# Fitting a helical minibinder to an HNH nuclease domain-containing protein

A surface that mixes oily and polar groups poses a double problem: a binder must cover the hydrophobic side chains without stranding nearby charges and hydrogen-bonding groups. The site on this target, an HNH nuclease domain-containing protein, was such a surface, formed by a helix and neighbouring loops. All structures and outcomes below were predicted computationally, and none was checked by experiment.

Target sequence: MAKSRRAKACDISQAVKAKVWERDQHRCIFCGSAVNVMPNAHVVPASDGGMGIEENIITACTRLAENDCHFRFDNGTKEERAAMYAQARAHLKQFYPNLENIEVRYKKYRF

Starting sequence of the 84-residue binder: SRRARRRLRRLLRRADRLRERVLEAPRDPAEGSRLSREIKELKEDIQREIEREKRRGGSLVGRLELLREQIEFVDYLKKEKFEQ

Co-folded model of the target and the binder:
């Protein structure tokens, strides 16, 4: 069974995961935990076409951890999500100063 | 269930120890082979636990699937370190 081009673009390769994990020093960018963290959190969600590229991916603790920052980032209150989104953007901007010029959403061109 | 949560905690500890060994082990072919066997065994144990949890309708399937993703990433790190 074949994945769509969009789904493939939004998946995170192991190579991208490794780059993100090293960038984030093996720690959740929100709480700093080194335990039960994964470099697999989309800043622009995959459901919105957010691609699995390093400029859109961060390391966060998972629901195997008590803080569950990834879940809160995706599903927290509107205020909490906005604050965490700003934190994630500020984090990424440190590594990609031209972040505003980088297209992170999947686009299909048709002529 | 308490038993399923206990089994998950044991799988988590095995995964953490394997991750540490991959990161710290010398680049030695024999150690690479041992890690490959242990990672494969853990992946199989995790998969069996996923199927067990699904059969009983338990709530831990999502956590076990996250653990599977975690060990697959450890496997990638092992391959990068020992197969270059």
């Amino acid at each position: 069974m074949a994945k769509s081009r969009r789904a493939k673009a939004c998946d995170i390769s192991q190579a991208v995961k490794a780059k993100v994990w090293e960038r984030d020093q093996h720690r959740c960018i929100f709480c700093g935990s080194a335990v039960n963290v994964m470099p697999n959190a989309h800043v622009v969600p995959a459901s919105d076409g957010g691609m699995g590229i390093e400029e859109n991916i961060i390391t966060a603790c998972t629901r195997l951890a008590e803080n569950d920052c990834h879940f809160r980032f995706d599903n927290g209150t509107k205020e909490e999500r906005a604050a965490m989104y700003a934190q994630a953007r500020a984090h990424l901007k440190q590594f990609y100063p031209n972040l505003e010029n980088i297209e992170v959403r999947y686009k299909k061109y048709r002529f | 269930s308490r038993r399923a949560r206990r089994r998950l905690r044991r799988l988590l500890r095995r995964a953490d120890r394997l991750r540490e060994r991959v990161l710290e082990a010398p680049r030695d072919p024999a150690e690479g082979s041992r890690l490959s066997r242990e990672i494969k065994e853990l992946k199989e144990d995790i998969q069996r636990e996923i199927e067990r949890e699904k059969r009983r309708g338990g709530s831990l399937v999502g956590r076990l699937e996250l653990l599977r993703e975690q060990i697959e990433f450890v496997d990638y790190l092992k391959k990068e370190k020992f197969e270059q």

The starting binder made contact mainly through its third helix. Its Glu69, Phe73 and Tyr76 faced the region around the target's Gln14, Lys17, Trp21 and Met38, while its Leu12, Arg63 and Leu66 met the target loop bearing Arg63 and Leu64. Both chains had an Arg63; throughout, edited residues belong to the binder and target residues are identified as such. Each variant was made from, and compared with, the best design so far, called the parent sequence.

## Variant 1

The edits were valine in place of Glu69 and leucine in place of Tyr76, both in helix 3. Glu69 had formed a salt bridge to the target's Lys17, touched its Met38 and hydrogen-bonded to its Asn40; Tyr76 had rested on its Gln14.

Predicted affinity fell sharply, and no reliable binding arrangement emerged. Lost polar contacts, a lost ring or valine's poor helix propensity could each have contributed.

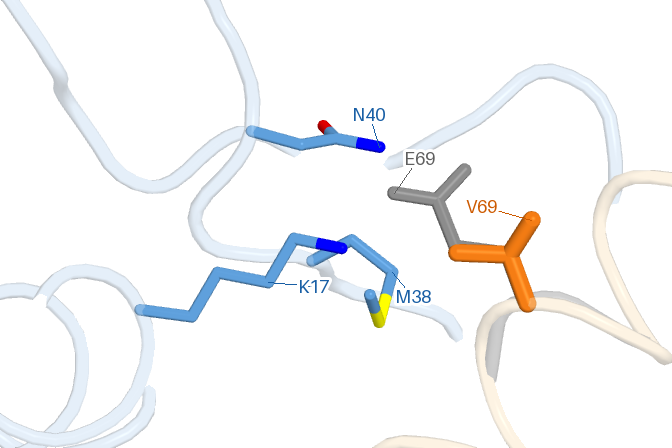
Valine in place of Glu69, overlaid on the parent's pose, with the old side chain gray, the new one orange and target Lys17, Met38 and Asn40 blue. Only one of the repeated predictions is pictured each time, with dashes for its possible hydrogen bonds; a bond that most other predictions lack is treated as absent in the text.

## Variant 2

Tryptophan in place of Leu66 accompanied serine in place of Phe73. Leu66 had leaned on the target's Arg63, and Phe73 had nestled among its Lys17, Ala18, Trp21, Met38 and Pro39.

Following these edits, the binder was expected to bind much more weakly, and its placement became uncertain. Serine probably left a largely hydrophobic hollow empty, although the bulky tryptophan may also have interfered.

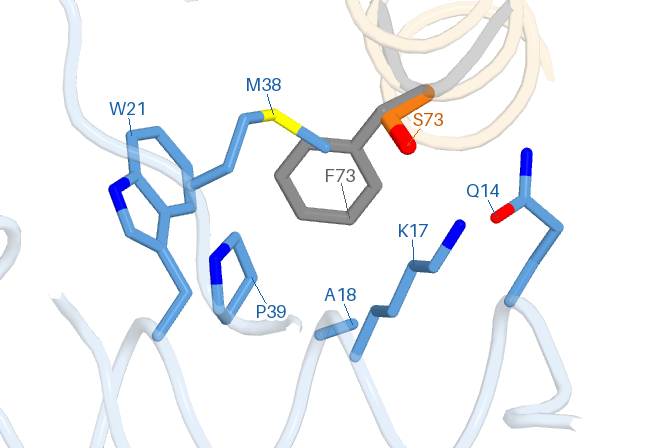
Serine in place of Phe73, superimposed on the parent's pose near target Ala18, Trp21 and Met38.

## Variant 3

This variant carried glutamate in place of Leu66, tryptophan in place of Phe73 and phenylalanine in place of Tyr76. The old residues had touched the target's Arg63, the hollow beside its Trp21, and its Gln14, respectively.

The computed verdict was greatly reduced binding. Glu66 gained a salt bridge to target Arg63 and Phe76 reached target Ala18, but Trp73 lost target Ala18 and Met38, and a backbone hydrogen bond between binder Glu72 and target Gln14 vanished. The larger ring may have fitted the hollow poorly.

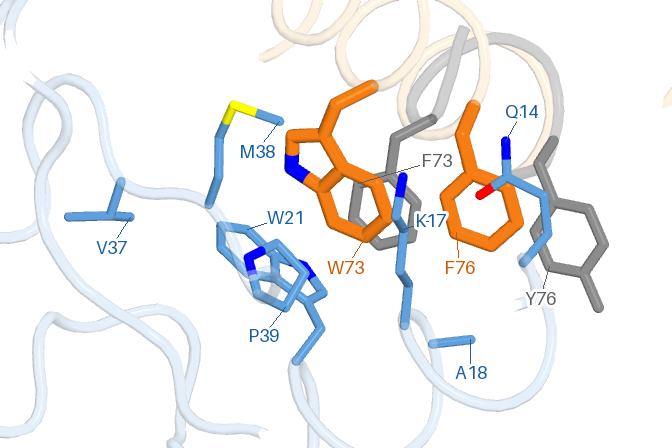
Tryptophan in place of Phe73 and phenylalanine in place of Tyr76, with target Gln14, Ala18, Trp21 and Met38.

## Variant 4

Aspartate was put in place of both Glu69 and Glu72. The first had engaged the target's Lys17, Met38 and Asn40, and the second had shared a backbone hydrogen bond with its Gln14.

These edits left predicted affinity about as it was, and the parent sequence was retained. Asp72 kept its hydrogen bond, whereas the shorter Asp69 lost its polar partners and only grazed target Met38. The salt bridge therefore seemed dispensable, at least while the negative charge remained.

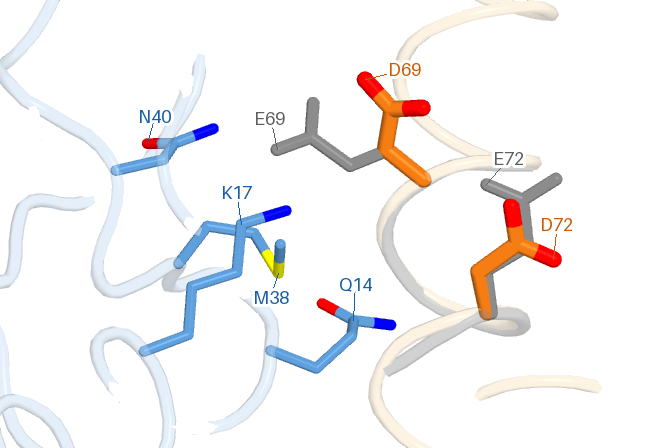
Aspartate in place of Glu69 and Glu72, beside target Gln14, Lys17, Met38 and Asn40.

## Variant 5

The edits were valine in place of Asp16, in helix 1, and lysine in place of Pro26, in the following loop. Neither old residue had touched the target consistently.

With these edits, the binder was predicted to bind more strongly, and the variant became the parent sequence. Val16 brushed target Asn36, and Lys26 made no lasting contact. Elsewhere in helix 1, Leu8 now met target Leu64, Leu12 met target Asn36, and Arg19 hydrogen-bonded to the backbone of target Val37. Removing a charge or altering the loop may have let this helix settle against the target.

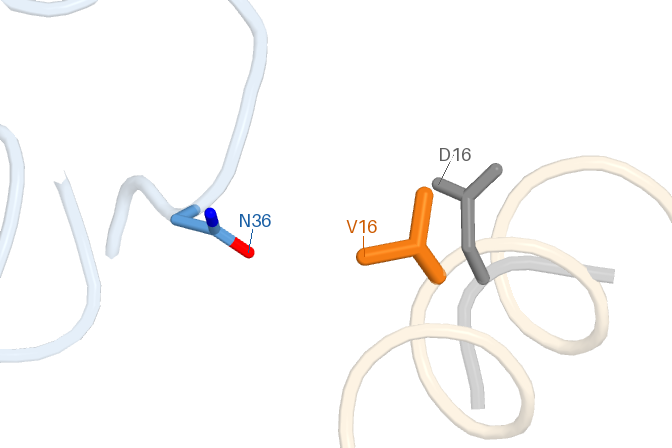
Valine in place of Asp16, near target Asn36.

## Variant 6

Glutamine in place of Arg63 was paired with asparagine in place of Gln70. The binder's Arg63 had lain against the target's Leu64, and Gln70 against its Met38.

The modelled result was reduced binding. Gln63 only skimmed target Arg63 and Leu64. Asn70 still touched target Met38, but binder Phe73 no longer did. Looser packing at either site could explain the decline.

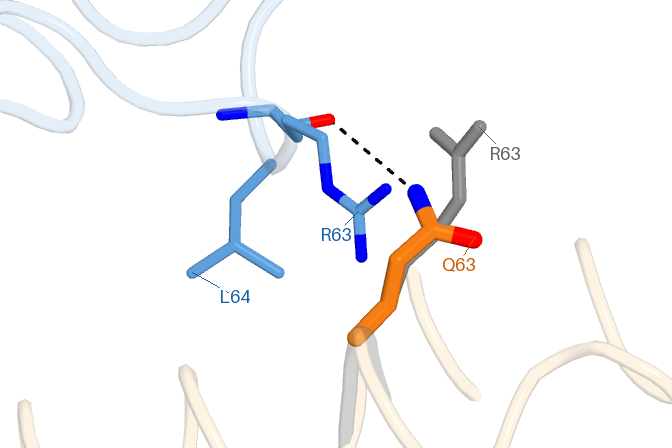
Glutamine in place of binder Arg63, with target Arg63 and Leu64.

## Variant 7

Helix 3 received glutamate in place of Arg63, lysine in place of Phe73 and glutamate in place of Tyr76. Arg63 had touched target Leu64 and Phe73 had filled the hollow; in this parent, Tyr76 had covered target Gln14, Ala15 and Ala18.

Expected affinity dropped steeply, and the binder could not be placed with confidence. Exchanging both rings for charged groups plausibly stripped away hydrophobic packing, so little could be learned about Glu63 itself.

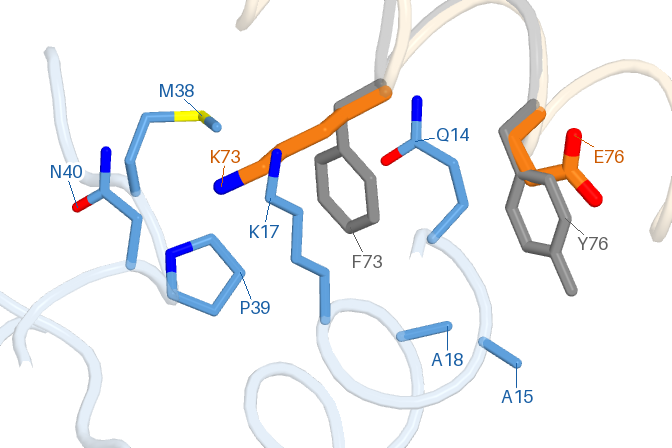
Lysine in place of Phe73 and glutamate in place of Tyr76, overlaid on the parent's pose near target Gln14, Lys17, Ala18 and Met38.

## Variant 8

The edits were serine in place of Ala4 and glutamate in place of Phe73. Ala4, early in helix 1, had no regular target partner, whereas Phe73 had occupied the hollow beside target Trp21.

After these edits, predicted binding was far weaker, with no dependable pose. Because Ala4 lay outside the interface, the likelier cause was Glu73: burying a carboxylate among nonpolar groups is costly, even with target Lys17 nearby.

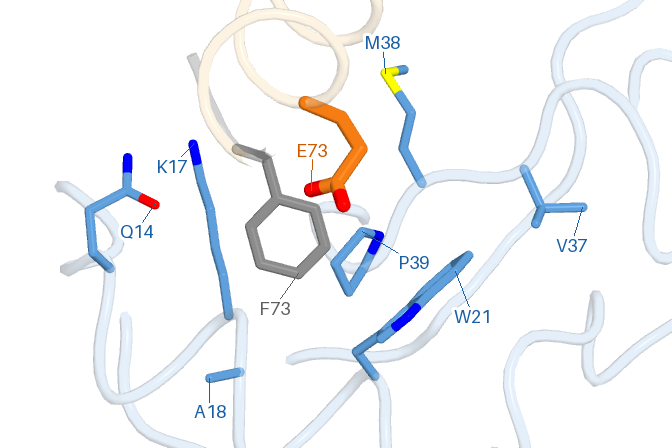
Glutamate in place of Phe73, with target Lys17, Ala18, Trp21, Met38 and Pro39.

## Variant 9

This variant combined isoleucine in place of Leu8, glycine in place of Arg63 and glutamine in place of Leu67. All the old side chains had pressed against the target's Leu64.

The prediction was reduced binding. Ile8 and Gln67 made only glancing contact with that leucine, and Gly63 had no stable contact. Binder Glu69 gained packing against target Asn40, while binder Leu23 lost its contact with target His26. Uncovering Leu64 was a likely cost, and glycine may also have loosened the helix.

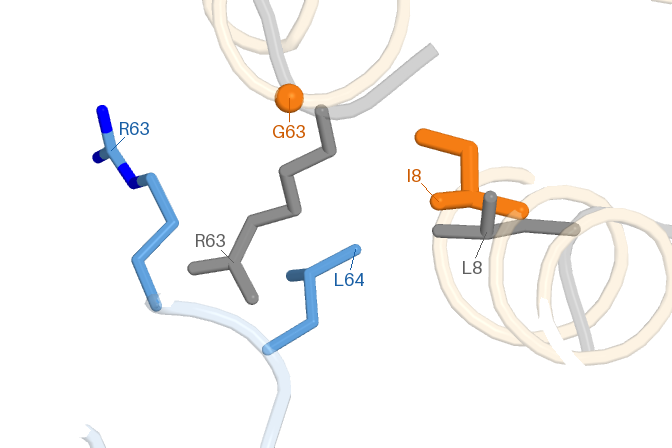
Glycine in place of binder Arg63 and isoleucine in place of Leu8, near target Arg63 and Leu64.

## Variant 10

The edits were tryptophan in place of Arg19, tyrosine in place of Phe73 and serine in place of Tyr76. Arg19 had touched target Trp21 and bonded to the backbone of target Val37. Phe73 had sat in the hollow, with Tyr76 on the adjoining target helix.

Computed affinity was greatly weakened, and no convincing complex formed. Tyrosine adds only a hydroxyl to phenylalanine, but the simultaneous loss of Arg19 and Tyr76 meant that the hydroxyl could not be singled out.

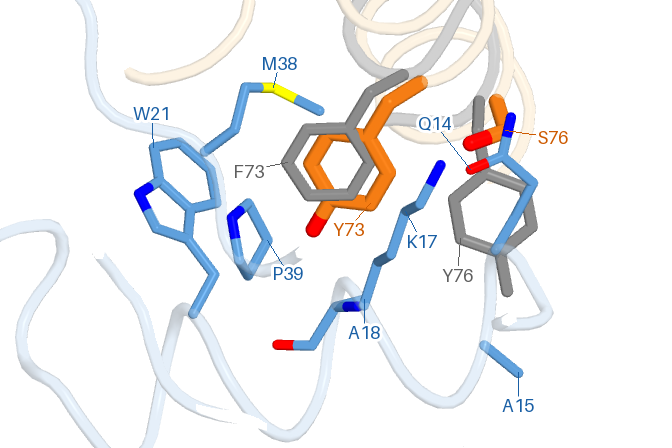
Tyrosine in place of Phe73 and serine in place of Tyr76, superimposed on the parent's pose near target Gln14, Ala18, Trp21 and Met38.

## Variant 11

Helix 1 received phenylalanine in place of Glu20 and glutamate in place of Leu23. Glu20 had made no persistent contact, and Leu23 had rested on the target's His26.

Following these edits, the binder was expected to bind more strongly, and this became the parent sequence. Glu23 kept the packing and added hydrogen bonds to target Trp21 and His26, whose ring NH groups can donate to a carboxylate. Phe20 lightly touched target Ala34, binder Val16 met target Val35, and binder Arg19 moved its hydrogen bond to the backbone of target Ala34. Either the polar pairing or the added packing may have helped.

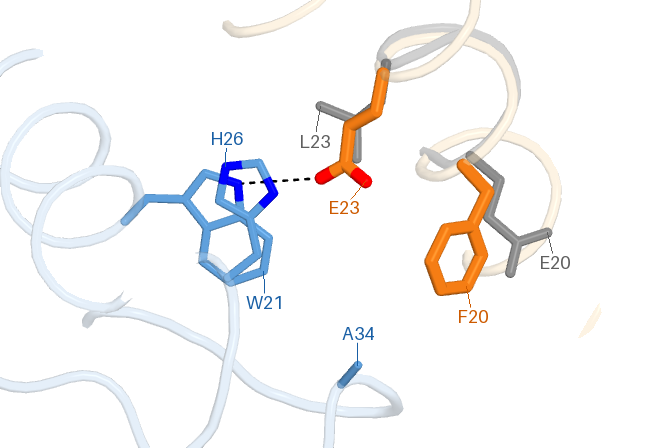
Glutamate in place of Leu23 and phenylalanine in place of Glu20, with target Trp21, His26 and Ala34.

## Variant 12

The edits were valine in place of Leu12, aspartate in place of Arg63 and valine in place of Leu66. Leu12 had touched target Asn36 and Leu64, and Leu66 target Arg63. The binder's Arg63 had touched target Leu64 and bonded to the backbone of target Arg63, bringing like charges close together.

The computed verdict was improved binding, and the variant became the parent sequence. Asp63 formed a salt bridge with target Arg63 and still touched target Leu64. Val12 retained only target Leu64, while Val66 spanned target Thr62, Arg63 and Leu64. Binder Gln70 gained hydrogen bonds to target Asn36 and Thr62, and binder Phe20 settled on target Val35, although the bonds from binder Glu23 to target Trp21 and binder Glu72 to target Gln14 disappeared. Repulsion had apparently become attraction, and the smaller side chains may have allowed a closer approach.

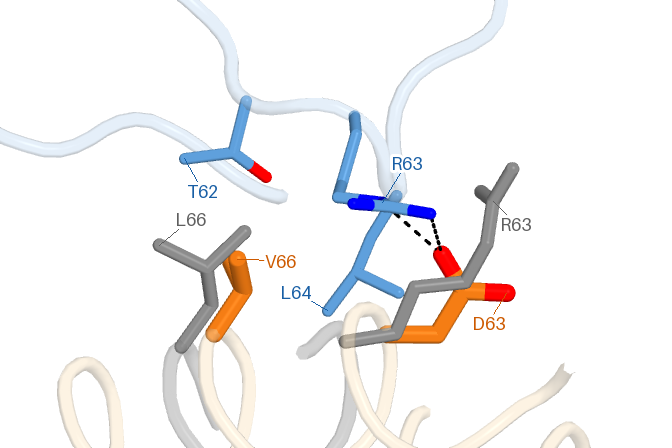
Valine in place of Leu66 and aspartate in place of binder Arg63, beside target Thr62, Arg63 and Leu64.

## Variant 13

Methionine in place of Leu67 accompanied proline in place of Phe73. Leu67 had lain against target Leu64, and Phe73 in the hollow beside target Trp21.

Predicted affinity declined drastically, and the binder's position was unresolved. Proline was the likelier cause, since it both removes the aromatic ring and interrupts a helix's backbone hydrogen bonding.

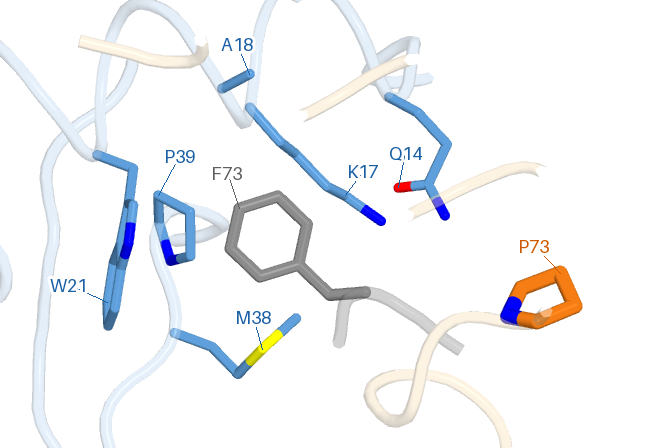
Proline in place of Phe73, overlaid on the parent's pose near target Ala18, Trp21, Met38 and Pro39.

## Variant 14

The edits were aspartate in place of Glu23 and glycine in place of Ala30. Glu23 had touched and hydrogen-bonded to target His26; Ala30, in helix 2, had no consistent partner.

So edited, the binder was predicted to bind about as strongly as before, and the parent sequence stayed. Asp23 only brushed target His26, and Gly30 remained outside the interface. The hydrogen bond thus appeared to contribute little in itself.

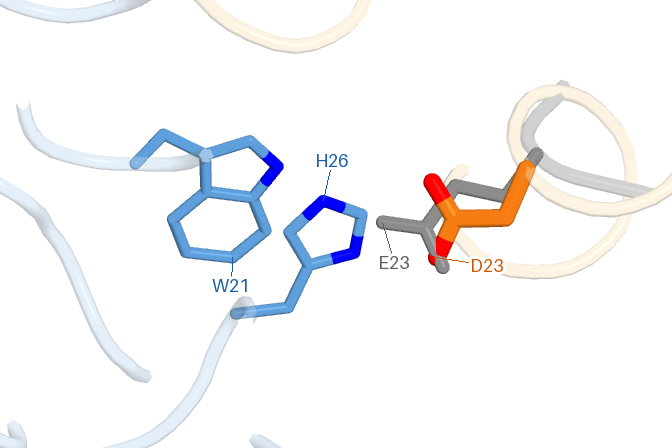
Aspartate in place of Glu23, with target Trp21 and His26.

## Variant 15

This variant had leucine in place of Glu23 and phenylalanine in place of Tyr76. Glu23 had paired with target His26, and Tyr76 had rested on target Gln14.

The modelled outcome was reduced binding. Leu23 touched target His26 without a hydrogen bond, and Phe76 touched target Gln14 and Ala18. Binder Arg19 switched back from target Ala34 to Val37, and binder Phe20 gained packing on target Ala34. These contacts did not clearly explain the decline. Since Asp23 had been tolerated, the lost charge or the missing tyrosine hydroxyl may have mattered.

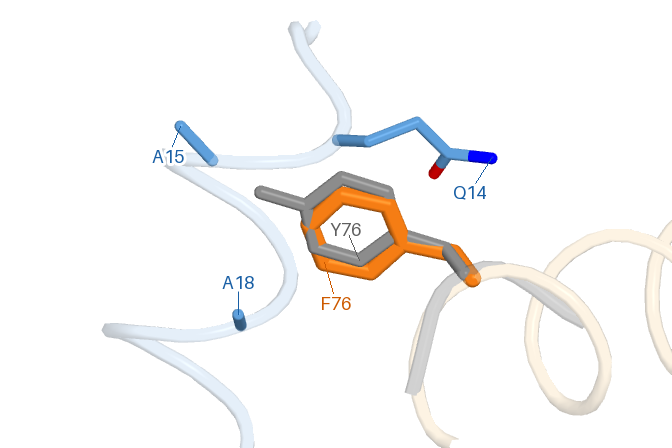
Phenylalanine in place of Tyr76, near target Gln14, Ala15 and Ala18.

## Variant 16

The edits were glutamine in place of Gly62 and isoleucine in place of Leu67. Gly62 had grazed target Arg63, and Leu67 had pressed on target Leu64.

Expected affinity was essentially unchanged, and the parent sequence was kept. Gln62 touched and hydrogen-bonded to target Arg63, but Ile67 scarcely reached target Leu64. Binder Glu23 and Glu72 recovered their bonds to target Trp21 and Gln14, while binder Gln70 lost those to target Asn36 and Thr62. Gains and losses seemingly cancelled.

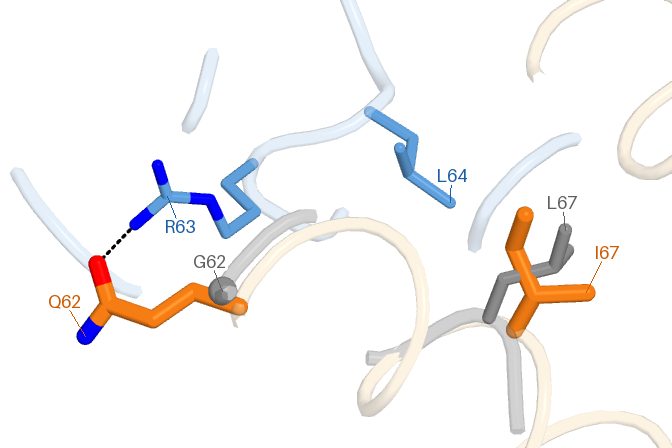
Glutamine in place of Gly62 and isoleucine in place of Leu67, with target Arg63 and Leu64.

## The final design

The best design was variant 12, which also carried the edits of variants 5 and 11. Its interface was modelled with confidence, and it was predicted to bind far better than the starting design.

Final sequence: SRRARRRLRRLVRRAVRLRFRVEEAKRDPAEGSRLSREIKELKEDIQREIEREKRRGGSLVGDLEVLREQIEFVDYLKKEKFEQ

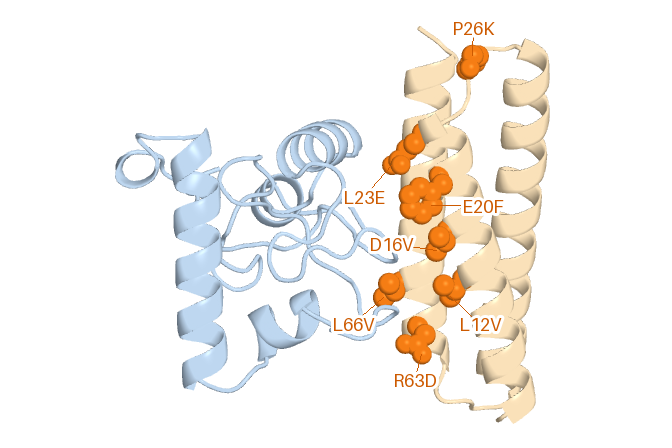
The final complex, with the target pale blue, the binder pale orange and side chains that differ from the start as orange spheres.

## What this target asks of a binder

Above all, the predictions favored phenylalanine at binder position 73, in the hollow formed by the target's Lys17, Ala18, Trp21, Met38 and Pro39. Every variant with a small, charged, larger or helix-breaking residue there fared far worse, although each also carried other edits. Tyrosine was likewise best retained at position 76, against target Gln14.

At the target's Thr62 to Leu64 loop, the favored combination was aspartate at binder position 63, opposite the target's arginine, compact hydrophobic residues at 12, 66 and 67, and glutamine at 70 to hydrogen-bond with target Asn36 and Thr62. Along helix 1, it was nonpolar residues at 16 and 20 over target Val35, arginine at 19 reaching target Trp21 and the backbone of target Ala34, and an acidic residue at 23 near target His26. Either glutamate or aspartate served at 69 and 72.

The predictions argued against disturbing Phe73, uncovering target Leu64 or setting a positive charge against target Arg63. They also cautioned against judging an edit by a new salt bridge or hydrogen bond alone, since such bonds appeared in variants that fared better, no differently and far worse.